Substitutions in a minibinder directed at a DUF6699 domain-containing protein

The target was a DUF6699 domain-containing protein from Psathyrellaceae.

Target sequence: MMQTHLHGFLHYSQIPQPEDPTIFCPLIWDLREAPASSARLAARPESPLTTRELNSPATQPSVTSLAITCDLLLASWTIEARNSLFVTISDVLRAVYVALHVPIKTSEWDTLSRKQQDRIHEAFQRRCRLAIDPAQCEAAGVMRIDYLGHHTLFGGLSPSLETDNTCILSLRRLPRSP

Starting binder sequence: MTISEILEEMAKMDDDDIIDFLQDLRFELDSGKASDRRRRQIRRIIKLIKQNDFDSVRERAAER

Predicted starting complex, target first:
């Protein structure tokens, strides 16, 4: 079975980054923020990824479709990056971002315990307080990103050994307020 | 480590620790290095965490 290699910027490793022993992927990105303006490298935190970096193939060999799974999400919340030429780093980050900025359906919400609902509502309130337009954010309602609570930092991707063209998303908790 | 022992450890974890633990288990499962028995064990624990809220998992473990 051919093994797909993820671009080094996306790759989760158990070896921590030299800049910070708590991070295990070169990419730093809070999934609550749009990736083009906010995703950065730990080695170069002062500026976002360049257009050339964002347009790099996400995998070698390159693929036109990449599925992304995450144990922290409901199974029905599928994430897939597609590009007719080849899936890029930008395609991956956008696929994750777009999939997480979807309202939680009433049928999904009703399957959650009251305690889970309270935690998600607290995350929703935090996100809206920080939004440029809090009223618009509140009107749009609870989003899938709110389900993640404090685990909204990109932790890296790992290739799935069981499913072709699939990778596993790891997430890290936000640091406590400085 | 048995499933019961894993549950006892989880009773001591906060929600964020359980999430980090779940992701470590997934990484081990997909590394290809775990035995068949260990992989079955990991799958059971991942399923348990995903089917229940974290407080329910901790409470059941603590009642032992």
């Amino acid at each position: 079975m051919m093994q797909t290699h993820l671009h080094g910027f996306l790759h989760y490793s158990q070896i921590p980054q030299p800049e910070d022993p708590t991070i295990f992927c070169p990419l730093i990105w809070d999934l609550r923020e749009a990736p083009a303006s906010s995703a950065r490298l730990a080695a170069r935190p002062e500026s976002p990824l360049t257009t050339r970096e964002l347009n790099s193939p996400a995998t070698q060999p390159s693929v036109t479709s990449l599925a992304i799974t995450c144990d922290l999400l409901l199974a029905s919340w599928t994430i897939e990056a597609r590009n007719s030429l080849f899936v890029t780093i930008s395609d991956v980050l956008r696929a994750v971002y777009v999939a997480l900025h979807v309202p939680i359906k009433t049928s999904e919400w009703d399957t959650l315990s009251r305690k889970q609902q309270d935690r998600i509502h607290e995350a929703f309130q935090r996100r809206c307080r920080l939004a440029i337009d809090p009223a618009q954010c509140e009107a749009a309602g609870v989003m899938r990103i709110d389900y993640l609570g404090h685990h909204t930092l990109f932790g890296g991707l790992s290739p799935s050994l069981e499913t072709d063209n699939t990778c596993i998303l790891s997430l890290r908790r936000l640091p406590r307020s400085p | 480590m048995t499933i019961s022992e894993i549950l006892e450890e989880m009773a001591k974890m906060d929600d964020d620790d359980i999430i980090d633990f779940l992701q470590d288990l997934r990484f081990e499962l997909d590394s290809g290095k775990a035995s068949d028995r260990r992989r079955r064990q990991i799958r059971r624990i991942i399923k348990l965490i995903k089917q229940n809220d974290f407080d329910s998992v901790r409470e059941r473990a603590a009642e032992r």

All structures and binding outcomes described here were computed rather than measured.

D20E had no appreciable effect on predicted binding. In the binder's second helix, the longer acid kept the hydrogen bond to target H151 but moved its salt bridge from target R173 to R172. One charge pair had apparently replaced another, and the starting design remained the parent.

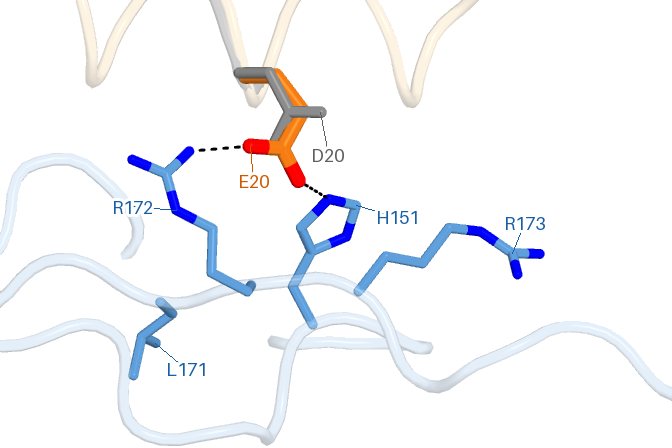
D20E near target H151, R172 and R173, with the old side chain in gray, the new in orange and target residues in blue. Each close-up shows one of several predicted models, with close polar atoms joined by dashes; a bond that most other predictions lack is treated as absent in the text.

For D14E/D15F/K50R, binding was expected to fall. Binder F15 lay against target R119 but could not form the aspartate's salt bridge, while loop residue 14 lost a marginal contact with target R173. In the third helix, R50 still paired with target D71. The loss could not be assigned to one substitution, and none was retained.

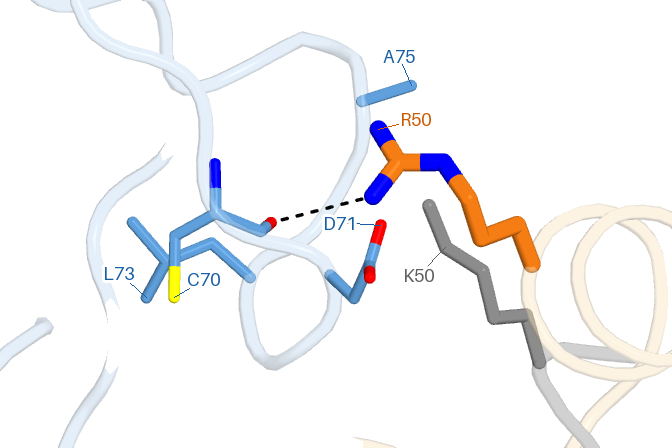
K50R with target C70, D71, L73 and A75.

The I19G/R26H/D53G candidate performed far worse than the parent in the model, with no reliable bound arrangement. In the parent's second helix, I19 had rested on target L72 and H151, and R26 had formed a salt bridge with target D71 while lying against I168. Loop residue D53 had only grazed target S113. Losing the salt bridge was a plausible but untested cause.

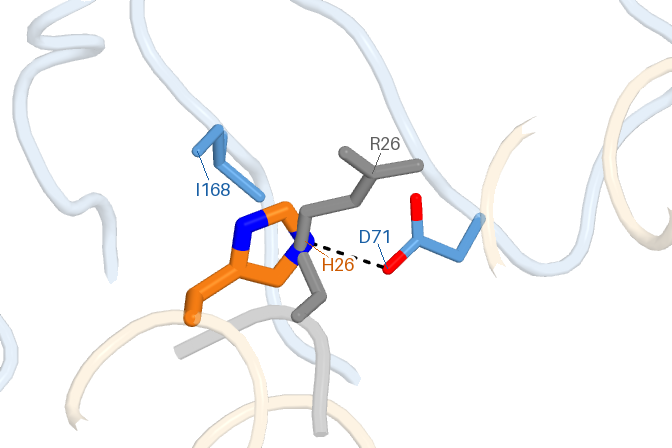
R26H with target D71 and I168.

D30H weakened predicted binding and was discarded. Histidine removed a negative charge near target E162 and still touched target I168, but binder R26 lost its contact with I168 and binder K50 its salt bridge to target D71. The ring may have disturbed neighboring interactions enough to outweigh any relief from repulsion.

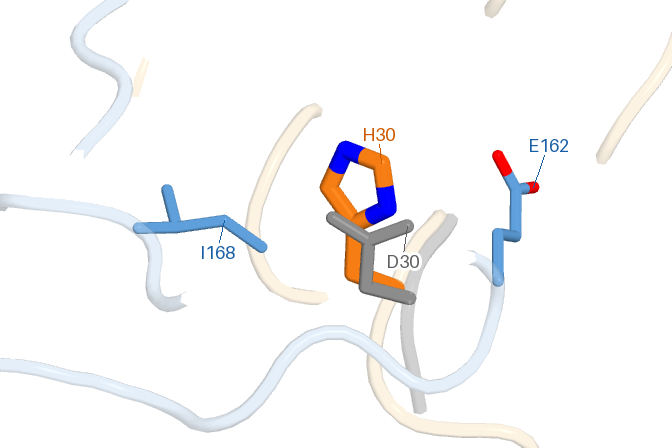
D30H with target E162 and I168.

For I19G alone, binding was expected to rise, and this candidate became the parent. Glycine scarcely reached target L72 and H151, where isoleucine had packed, but binder D16 gained a hydrogen bond to target H150 and binder D15 added packing against target R119. Although glycine usually destabilizes helices, removing bulk may have let this one settle more favorably. The earlier triple's decline therefore probably involved R26H or D53G.

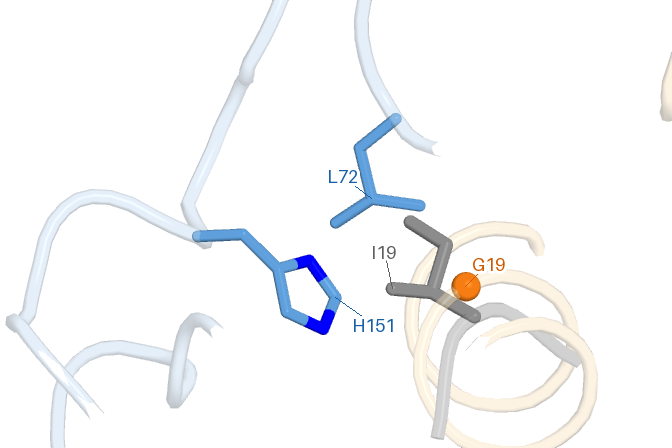
I19G with target L72 and H151.

The R26N form was predicted to bind far less well than the parent. Asparagine hydrogen-bonded to target D71 but offered neither arginine's charge nor its reach to target I168. Salt bridges from binder D16 to target R173 and from binder R43 to target E162 also disappeared, suggesting that R26 helped position the wider interface.

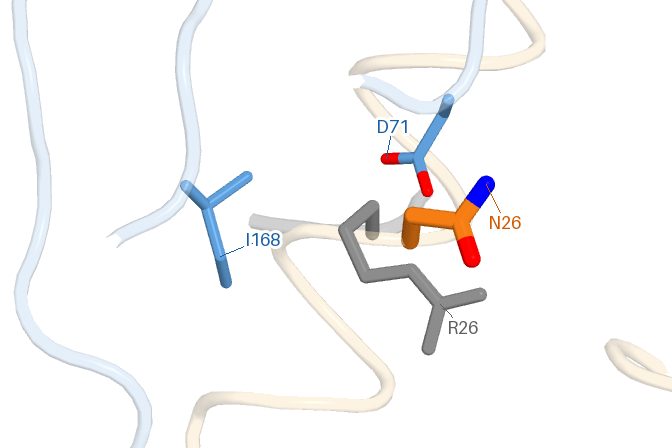
R26N with target D71 and I168.

F27H/Q51N left predicted binding about the same and was not adopted. In the second helix, phenylalanine had rested on target Y12 and Q14. Histidine gave up Q14 but kept Y12 and hydrogen-bonded to both Y12 and target S170, perhaps an even trade. Binder position 51 made no consistent contact in either form.

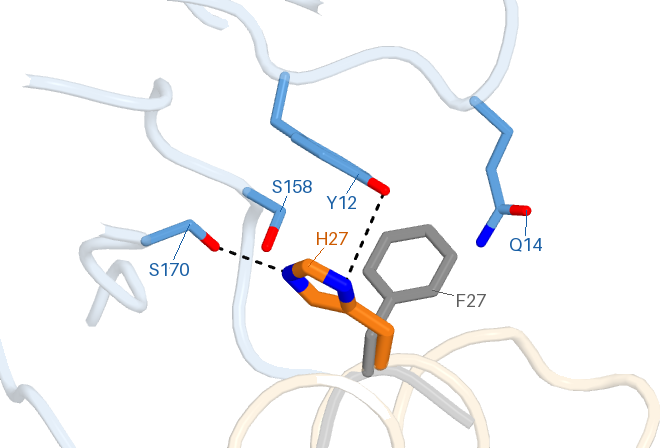
F27H with target Y12, Q14, S158 and S170.

For D15Y/R26K, binding was expected to fall sharply. Binder Y15 touched target R119 without the former salt bridge. Binder K26, although positive, lost both the salt bridge to target D71 and the contact with I168. Lysine thus seemed a poor stand-in for arginine's longer, forked side chain, though either substitution could have contributed.

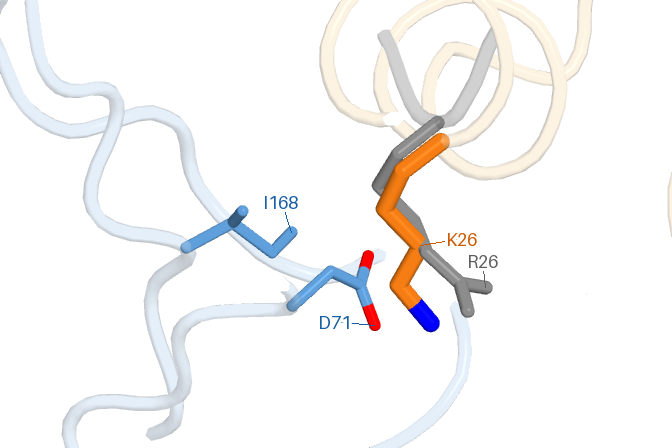
R26K with target D71 and I168.

The F27M candidate performed on a par with the parent in the model and was set aside. Methionine kept contact with target Y12 and exchanged Q14 for target S158 and I168, suggesting that this site did not require an aromatic ring.

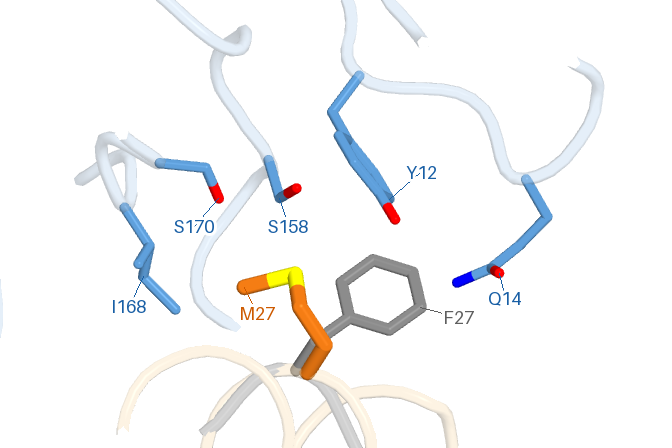
F27M with target Y12, Q14, S158 and I168.

L22Y greatly weakened predicted binding, leaving no dependable model of the complex. Leucine had packed against target D71 from the second helix, and the larger, rigid tyrosine may not have fitted there.

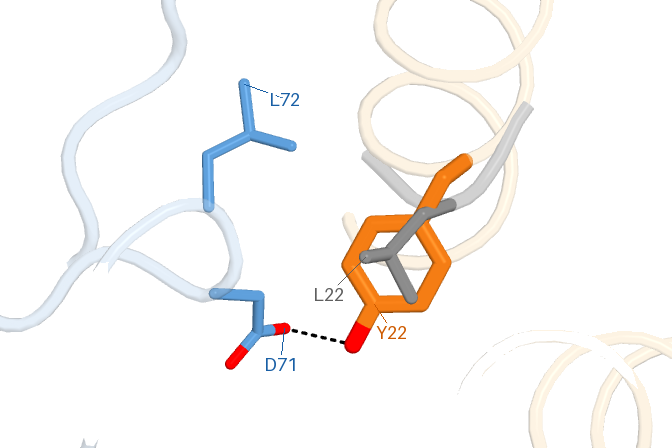
L22Y with target D71 and L72.

For D14E alone, binding was expected to fall. The loop's faint contact with target R173 vanished, as did the salt bridge from binder D16 to R173. That bridge had also been lost without penalty under F27M, so the contacts did not fully explain the result.

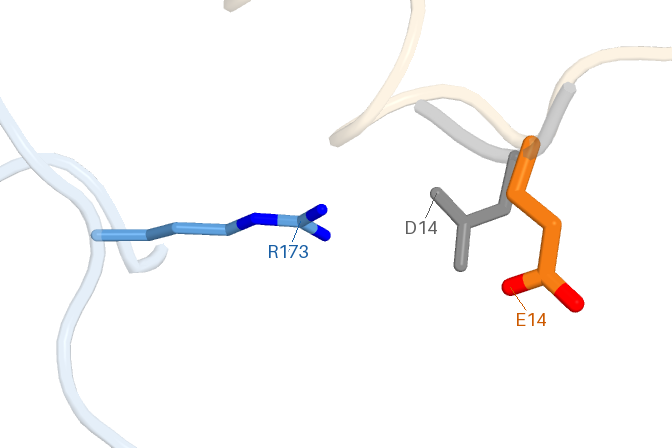
D14E with target R173.

The D30N form was predicted to bind better than the parent and replaced it. The neutral amide removed the like-charge pairing with target E162, hydrogen-bonded to the backbone of target P159 and L161, and lay against target S160 and I168. Since histidine had also removed the charge, the benefit probably depended on asparagine's compact shape and its ability to donate hydrogen bonds to this loop.

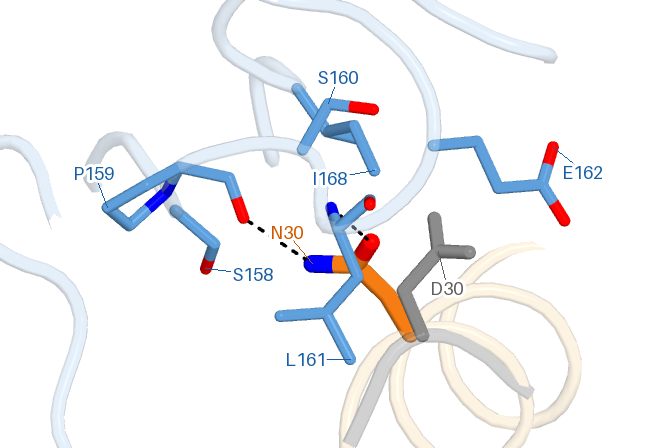
D30N with target P159, S160, L161, E162 and I168.

F27H/K50R made little difference to predicted binding and was not kept. Binder H27 again touched target Y12 and hydrogen-bonded to S170. Binder R50 preserved lysine's salt bridge to target D71 and added hydrogen bonds to the backbone of D71 and L73. Why these extra bonds brought no gain was unclear.

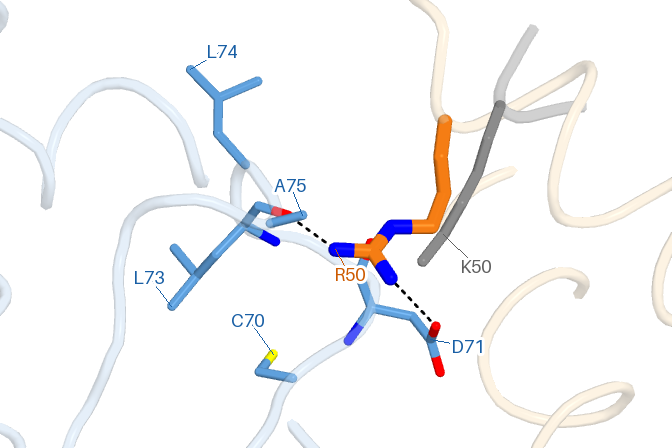
K50R with target D71, L73 and A75.

For I3E/F27H/D53G, binding was expected to rise, and all three substitutions were carried forward. Binder H27 repeated its contacts with target Y12 and S170, while position 3, in the first helix, made no lasting contact. Binder G53 brushed target L74 and Y147 instead of S113, and binder D16 gained a salt bridge to target R119. Glycine may have eased the loop's fit, but no substitution could be credited individually.

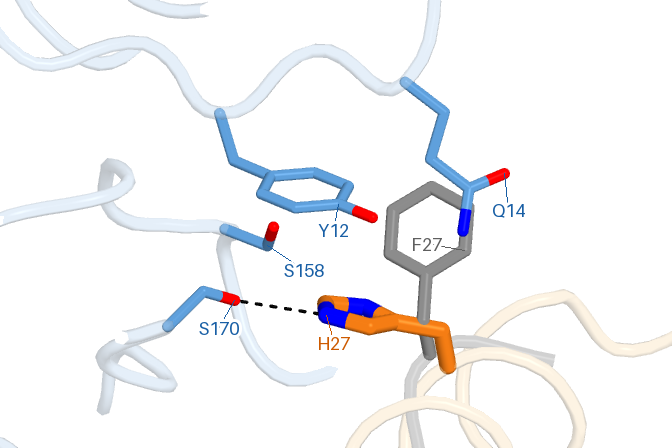
F27H with target Y12, Q14, S158 and S170.

The N30R/S31G/R58M candidate performed far worse than the parent in the model. Binder R30 kept the hydrogen bond to the backbone of target P159 but lost that to L161, and binder G31 gave up a slight contact with L161. In the fourth helix, M58 removed a positive charge near target K115. Any benefit from this may have been outweighed by excess bulk at position 30 or by glycine loosening the second helix.

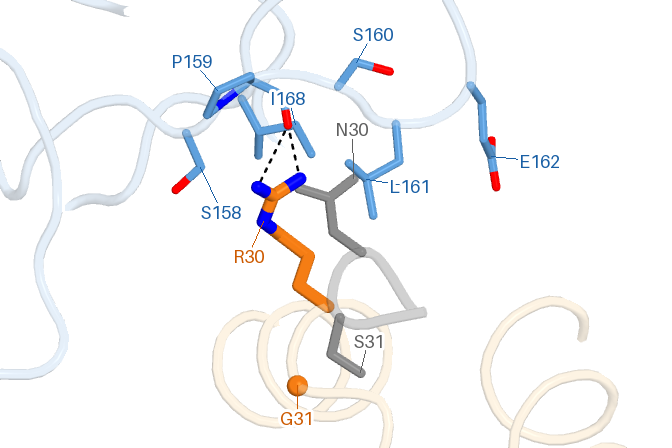
N30R/S31G with target S158, P159, L161 and I168.

I49V/K50R improved predicted binding, and the pair entered the parent. Binder K50 had by then lacked its salt bridge to target D71. Arginine restored it, kept the backbone hydrogen bonds to target L73 and A75, and exchanged one to target C70 for one to T69. Binder V49 only grazed target Y147, but binder F54 now packed against that tyrosine. Given the earlier candidates containing K50R, the gain may have required V49 or the altered parent.

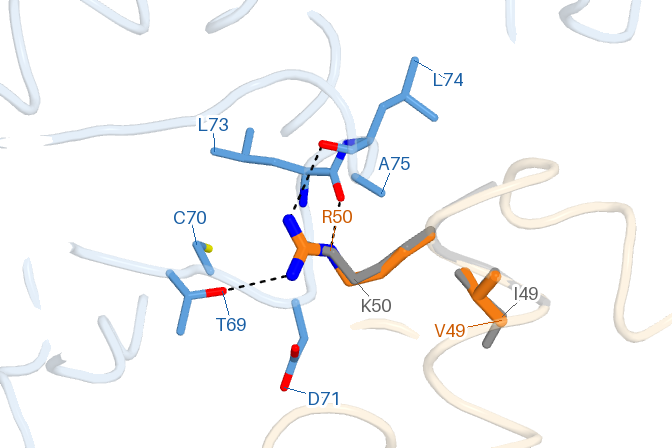
I49V/K50R with target T69, D71, L73 and A75.

For F54R, binding was expected to fall, and the parent was retained. From the fourth helix, phenylalanine had packed against target Q116 and Y147, whereas arginine touched these and their neighbors only lightly. Binder D16 also lost its salt bridge to target R119. A flat, nonpolar ring probably suited this patch better than a flexible positive chain.

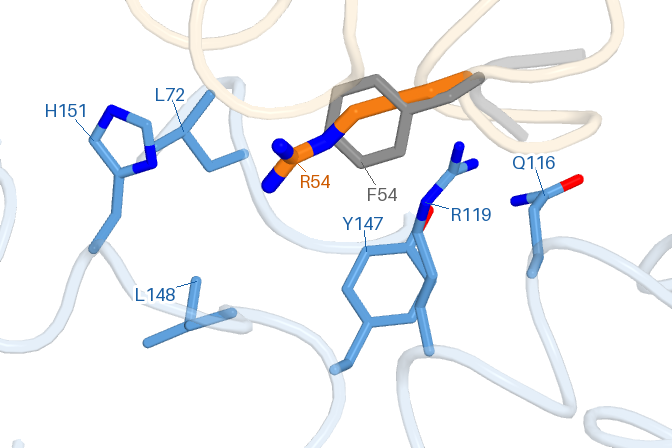
F54R with target Q116, R119 and Y147.

The best design overall carried I3E/I19G/F27H/D30N/I49V/K50R/D53G. It was predicted to bind far better than the starting design, with a confidently modelled interface.

Final binder sequence: MTESEILEEMAKMDDDDIGDFLQDLRHELNSGKASDRRRRQIRRIIKLVRQNGFDSVRERAAER

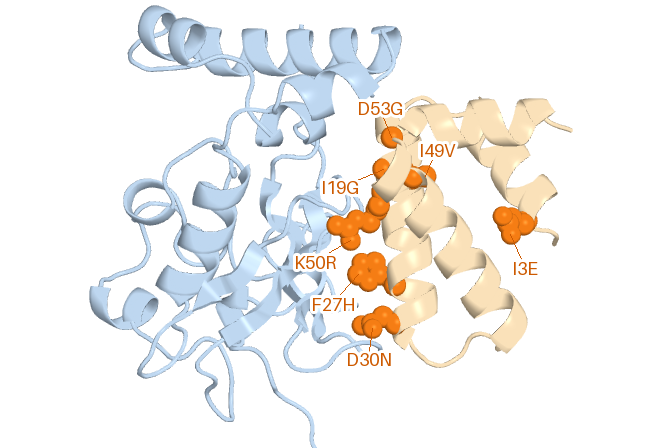
The final complex, with the target in pale blue, the binder in pale orange and side chains differing from the start as orange spheres.

Taken together, the predictions favored a binder that held target D71 between two basic residues. Arginine at binder position 26 also reached target I168, and every candidate replacing it fared far worse, while the advantage of arginine over lysine at 50 was less certain. Binder R43 paired with target E162, and acids at binder positions 15, 16, 17 and 20 met the basic surface around target R119 and R173. Binder Q23 hydrogen-bonded to the backbone of target L171, though it was never varied.

Elsewhere on the binder, the predictions favored asparagine at 30 for the backbone of the target's P159 to L161 loop, glycine over isoleucine at 19, leucine at 22 and phenylalanine at 54 against target Q116 and Y147. Position 27 accepted phenylalanine, histidine or methionine beside target Y12. They argued against tyrosine at 22, glutamate at 14, arginine at 54 and an acid or a bulky residue at 30, and, more tentatively, against aromatic replacements for D15.